# Fitting a nanobody to a DUF4390 domain-containing protein

The surface this nanobody covers belongs to a DUF4390 domain-containing protein from Gammaproteobacteria. It spans a polar helix, a greasy helix and neighbouring proline-bearing loops. All structures and outcomes here are computed predictions, plausible but untested by experiment.

Target: MQKNNNCHPGPVATLVVLAAMLCTGTLHAQDMGLEIRHASTRLNAGVWYLDARIDYRLNRETLEALQSGIPLTFELQVEVARNRRWLPDEDVALLRQYFELSWQPLAEGYLVRNKNSGYQRTHTTLYAALNDLGRITSLPLIDAAIIDESEEYDVSLRAVLDQQQLPGPLRMLTFWDDGFTLESEWYRWRLKPEKES

Starting nanobody: QVQLQESGGGSVQAGGSLKLSCAASGRVLIVGIIGWFRQAPGQDREFVATILLFGTAFYADSVKGRFTISRDNAKNTGYLQMNSLKPEDTAVYYCAALILSSDSSGNPKDYWGQGTQVTVSS

In silico complex, binder last:
Amino acid sequence: MQKNNNCHPGPVATLVVLAAMLCTGTLHAQDMGLEIRHASTRLNAGVWYLDARIDYRLNRETLEALQSGIPLTFELQVEVARNRRWLPDEDVALLRQYFELSWQPLAEGYLVRNKNSGYQRTHTTLYAALNDLGRITSLPLIDAAIIDESEEYDVSLRAVLDQQQLPGPLRMLTFWDDGFTLESEWYRWRLKPEKES
Amino acid sequence: QVQLQESGGGSVQAGGSLKLSCAASGRVLIVGIIGWFRQAPGQDREFVATILLFGTAFYADSVKGRFTISRDNAKNTGYLQMNSLKPEDTAVYYCAALILSSDSSGNPKDYWGQGTQVTVSS
């Protein structure tokens, strides 16, 4: 994720002129973002499940690309780590899920597809499709047998826009800048065994 | 049987202008992204310009300010206006597009034209 550096509007007048000339860069990252609003885990029938809410906001250029036939692939990255007092945390599990958003011109709708499971659903509006894309409900994360109830574990979640697969000869299209990477911040919480009152 | 047909190539003196066209024909429902690429002798094919469905355009640094890509969706045709041509612009220019046809099972497929020669003499 790229920070908005070089465009700090400071009170110093002499630097404002030079900063304005340096901020004539790209226009295509404006108003786009991936944000983890909420994420939690729960134990059910011997399996830990992930529930999450992710806000996806597309800028005009990305929406136009979608409607021009480019599918958008989002990668959901989930990490489970065991905390160790005197040692670095131990990686216990890594789960990657790939979701594809595509425009279907004949149906005049948006297709949301989980590339791992093959489950898919169409929506008539972009708003509905983005809401579906961002709703993670009861995603299997890890077998409870792997989790020691006497230990502490952290779960981290991030969403990333992954555009590694353009169709055939058009792979040479690079309208995404080399430095442009769209990803959420890591959202982190404690995996808590169900022994609360 | 969707085809892309380029036209408008030729020879011109440095500083001159040419306009290339790329027309999609056949059972075309939607032409999506249209792009122009070029290949000079002994070099790899390089990106020149691309235009999205509603007109957002991107250019290689070497052609910014001199070339303008456009499209006419009613005619399923893309255009590349090339101004202030330089000898280093000499190449075979290729049009490429993602095209949805009735034969593509709802998924756009990529197509290339056969190329058109542009020669810029000094």

Numbering runs sequentially along each chain, without an antibody scheme. Substitutions are always in the binder, and each design is compared with its parent, the best design up to that point.

## D110Y

Binder D110, in CDR3, rests against target P169. Does tyrosine here favour or disfavour binding?

Prediction: It does neither. Y110 spreads over target P167, P169 and L170, but binder F37 loses L170 and binder W112 loses P169, so gains and losses may cancel.

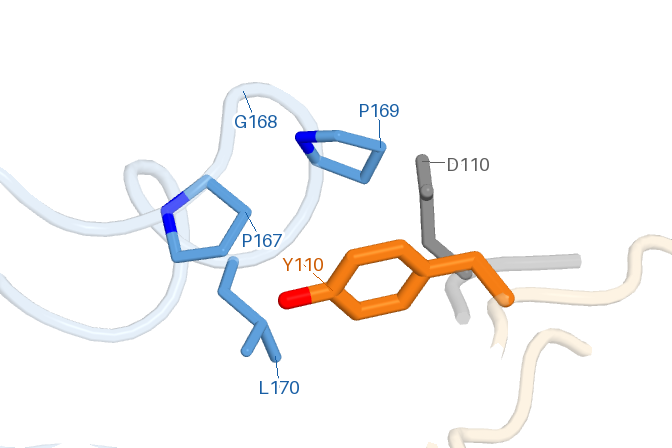
D110Y near target P167, G168, P169 and L170, with the old side chain gray, the new one orange and the target's residues blue. Each close-up shows one of several predicted models, with close polar atoms joined by dashes; the discussion ignores those that don't recur across predictions.

## L29F/L98Y

Binder L29, in CDR1, grazes target L106, while L98, in CDR3, lies against target G69 and P167. Is this aromatic pair affinity-enhancing, affinity-reducing or affinity-neutral?

Prediction: Affinity-reducing. F29 meets target P105 and L106, and Y98 adds L170, although binder F54 loses target Q67. Tyrosine's hydroxyl may suit this nonpolar patch poorly, but neither substitution can be blamed separately.

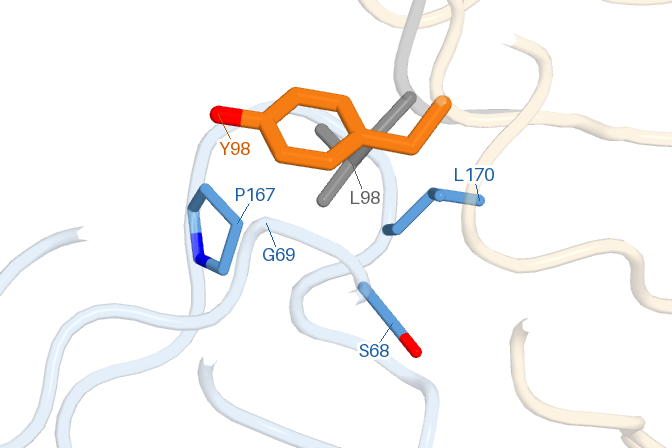
L98Y beside target S68, G69, P167 and L170.

## L29R

Binder L29 sits at the interface's edge, just brushing target L106. How does arginine rate here?

Prediction: Neutral, most likely. R29 keeps no lasting contact with the target, suggesting that the leucine contributes little.

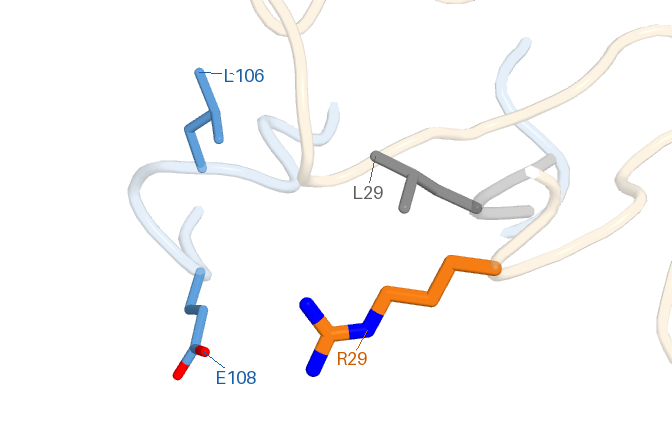
L29R with target L106 and E108.

## L53K

Binder L53, in CDR2, touches target Q67 and S68, and its backbone hydrogen-bonds to S68. Does lysine help or hinder binding?

Prediction: Neither. K53 loses Q67 but keeps both the packing and the hydrogen bond with S68. A backbone bond can survive a side-chain swap, which probably explains the tolerance.

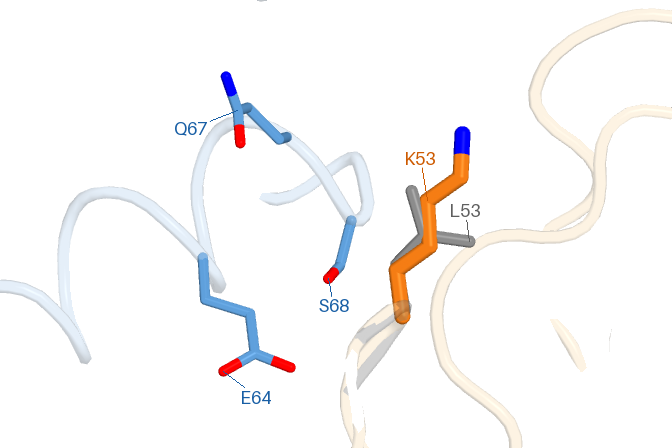
L53K alongside target E64, Q67 and S68.

## F58R/A96R

Binder F58, in CDR2, leans on target F175, and A96, in CDR3, skims target L170. What do these arginines do to affinity?

Prediction: They are affinity-neutral. R58 forms salt bridges with target E61 and D177 and touches W176, while R96 only grazes M172. Meanwhile binder F37 loses target L170, and binder F47 and T50 lose L173. Lost hydrophobic packing may offset the charge pairing.

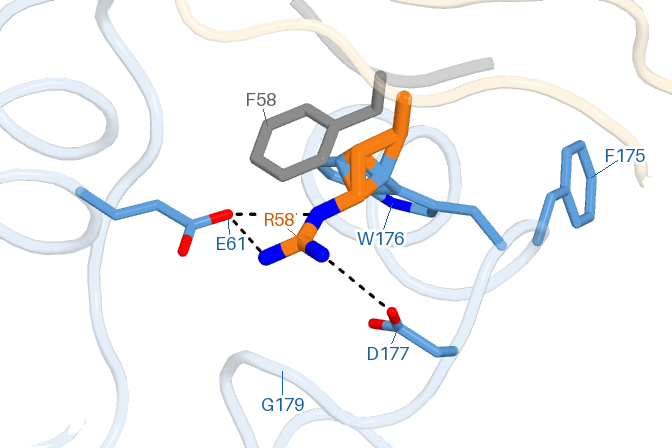
F58R among target E61, F175, W176, D177 and G179.

## T50Y

Binder T50, in CDR2, contacts target L173. Is tyrosine beneficial, harmful or neutral?

Prediction: Probably neutral. Y50 keeps L173 and reaches F175, but binder F37 gives up target M172. The ring seems to trade one contact for another.

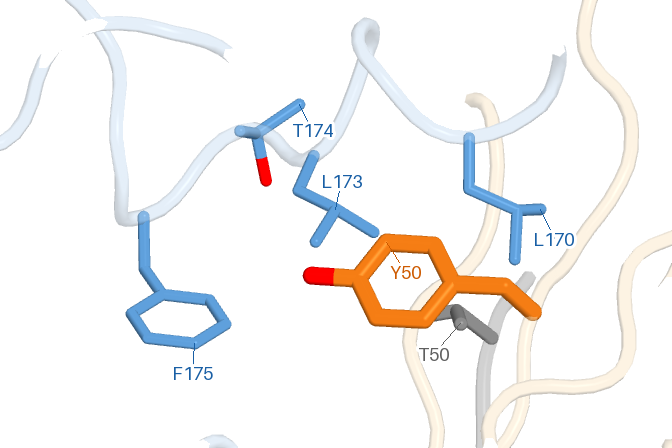
T50Y next to target L170, L173, T174 and F175.

## L98E

Binder L98 covers target G69 and P167. Does glutamate favour or disfavour binding?

Prediction: It strongly disfavours binding. The complex can no longer be placed reliably, so there are no new contacts to read. Burying a charge against nonpolar surface is the likely cost.

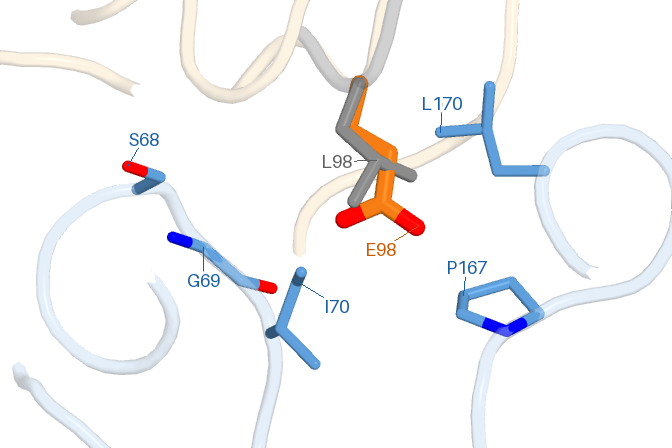
L98E with target S68, G69, I70, P167 and L170.

## F54T

Binder F54, in CDR2, lies along target E64 and Q67, with a backbone hydrogen bond to E64. Which way does threonine move affinity, if at all?

Prediction: It reduces affinity, and the binding arrangement becomes uncertain. In this parent, the ring may help hold CDR2 against the polar helix.

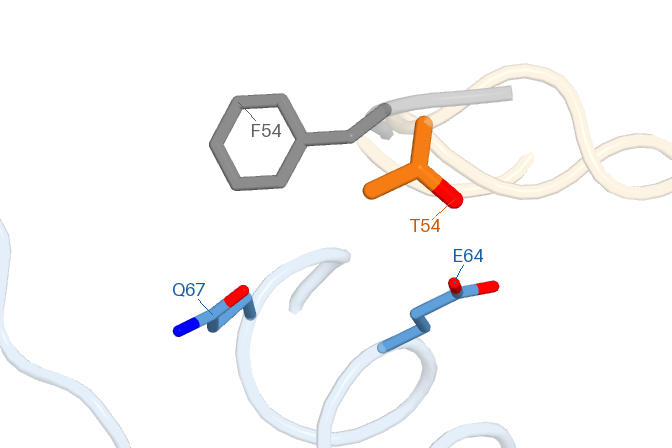
F54T near target E64 and Q67.

## I30S/L53K

Binder I30, in CDR1, rests on target P105, and L53 meets target Q67 and S68. How do serine and lysine rate together?

Prediction: Neutral, most likely. S30 hardly reaches P105, K53 retains its hold on S68, and binder F37 picks up target P169. Neither original side chain appears essential.

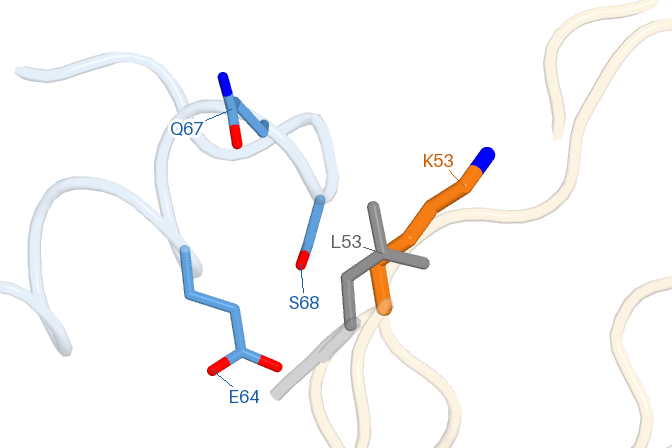
L53K beside target E64, Q67 and S68.

## I33L

Binder I33, in CDR1, touches target I70 and shares a backbone-to-backbone hydrogen bond with target S68. Does its isomer leucine help or hinder binding?

Prediction: It favours binding, and this design becomes the parent. L33 keeps both interactions and adds target L170. Binder I30, L98 and L100 also gain target W103, I70 and L106, respectively. Branching farther from the backbone may let leucine fit more snugly between I70 and L170.

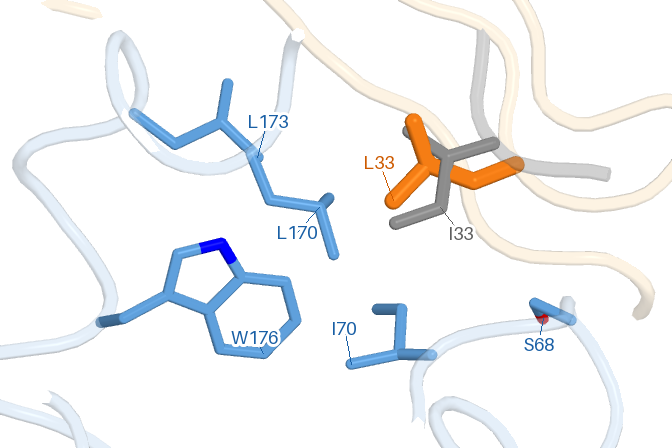
I33L amid target S68, I70, L170, L173 and W176.

## L52V/L98Q

In the new parent, binder L52 in CDR2 contacts target E64, A65 and S68, while L98 contacts target G69, I70 and L170. Does this pair enhance affinity, reduce it or leave it alone?

Prediction: It greatly reduces affinity, leaving no trustworthy arrangement of the complex. A polar group at 98 is a plausible culprit, as with glutamate, but shortening L52 could also contribute.

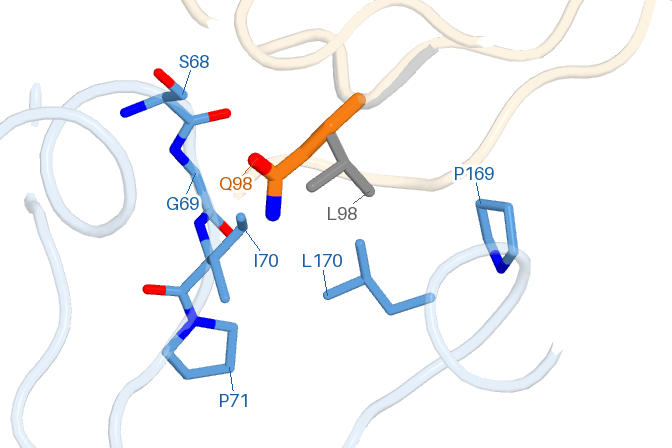
L98Q laid onto the earlier design's pose, with target S68, G69, I70, P71, P169 and L170.

## F54V

Binder F54 now touches target E64 and hydrogen-bonds to it through the backbone. How does valine rate?

Prediction: Harmful, most likely. V54 still touches E64, but the backbone bonds to it from binder positions 54, 55 and 56 disappear, and binder I30 loses target W103. In this pose, the larger side chain seems to support the loop's hydrogen bonding.

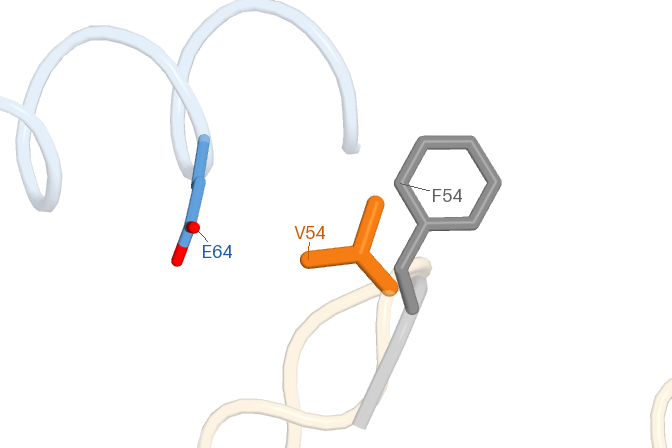
F54V near target E64, with the old binder laid onto the new pose.

## G32L/L98F

Binder G32, in CDR1, only brushes target S68, while L98 sits against target G69, I70 and L170. Does enlarging both favour or disfavour binding?

Prediction: It favours binding, and the pair is carried forward. The nanobody shifts: L32 meets target G69, and F98 covers I70, P71 and P167. Binder L33 loses its bond to target S68 but gains P167 and P169. Nonpolar packing against the prolines probably helps, though the credit cannot be divided between the substitutions.

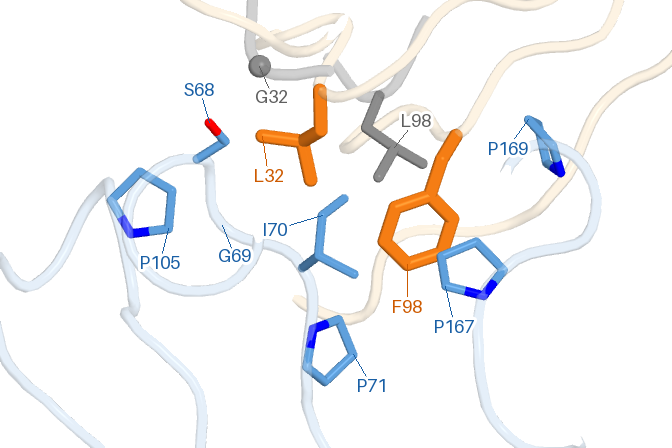
G32L/L98F with target S68, G69, I70, P71, P105, P167 and P169.

## I34V

Binder I34, in CDR1, has no persistent target contact. What does valine do to affinity?

Prediction: It is affinity-neutral, so the parent stands. V34 also stays clear of the target, which probably explains the indifference. Binder A96 gains target P169 while binder L33 loses P167.

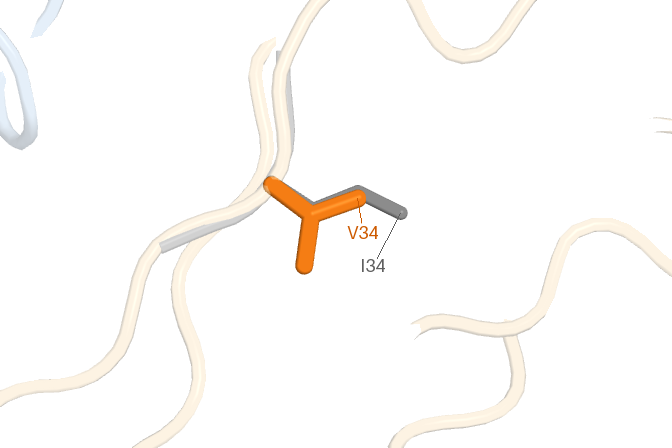
I34V, with the old binder laid onto the new pose and no target residue close enough to draw.

## T50I/F54V

In the shifted parent, binder T50 only skims target P169, L170 and L173, and F54 only grazes target Q67 and S68. How do isoleucine and valine rate together?

Prediction: Beneficial, most likely, and both are kept. I50 settles against P169, L170 and L173, plausibly because it replaces a hydroxyl with hydrocarbon. V54 touches target E64, Q67 and S68, and the backbones of binder L53 and V54 hydrogen-bond to S68. The shift may have made the ring at 54 dispensable, but neither substitution is tested alone in this parent.

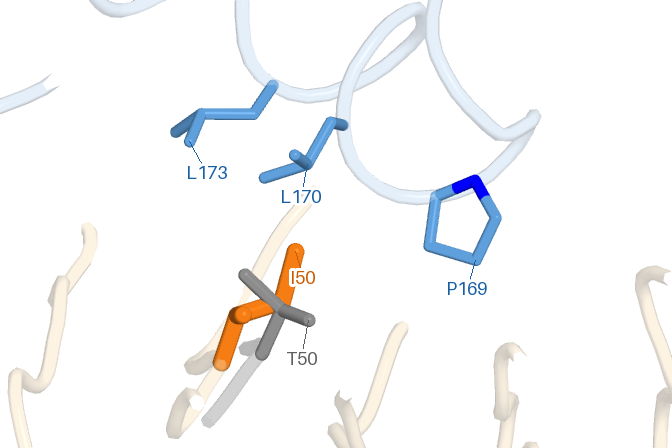
T50I against target P169, L170 and L173.

## G32L/I33L/T50I/F54V/L98F

The best design overall carries these substitutions. It is predicted to bind far better than the starting nanobody, with a confidently modelled interface.

Final nanobody: QVQLQESGGGSVQAGGSLKLSCAASGRVLIVLLIGWFRQAPGQDREFVAIILLVGTAFYADSVKGRFTISRDNAKNTGYLQMNSLKPEDTAVYYCAAFILSSDSSGNPKDYWGQGTQVTVSS

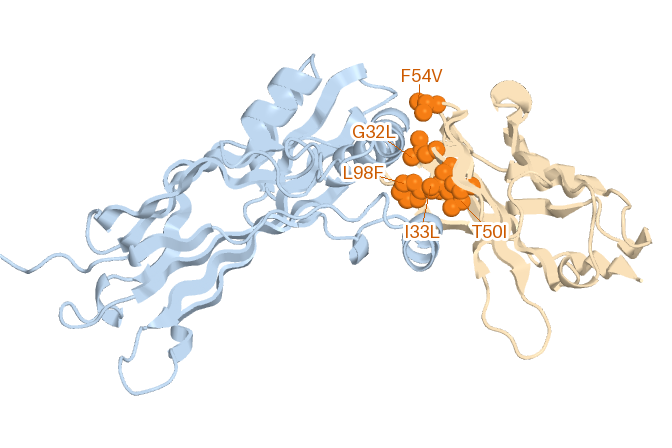
The whole final complex, with the target pale blue, the binder pale orange and side chains that differ from the start as orange spheres.

## What this target wants

The predictions favour a nonpolar core: binder L33, I50 and F98 over target I70, P71, P167, P169, L170 and L173, with L32 beside target G69. Framework F37 and F47 extend that cover to target M172 and W176. Along the polar helix, they favour a CDR2 that hydrogen-bonds to target S68 through the backbone at 53 and 54, and to target E64 through T56.

The best side chain at binder 54 appears to depend on context: phenylalanine in the original pose, while valine is accommodated alongside I50 after the shift. Positions 29, 30, 34, 53 and 110 tolerate the substitutions tried. The predictions argue against charge, and probably other polar groups, at 98, and show no gain from salt bridges or aromatic contacts that come at the expense of existing hydrophobic packing.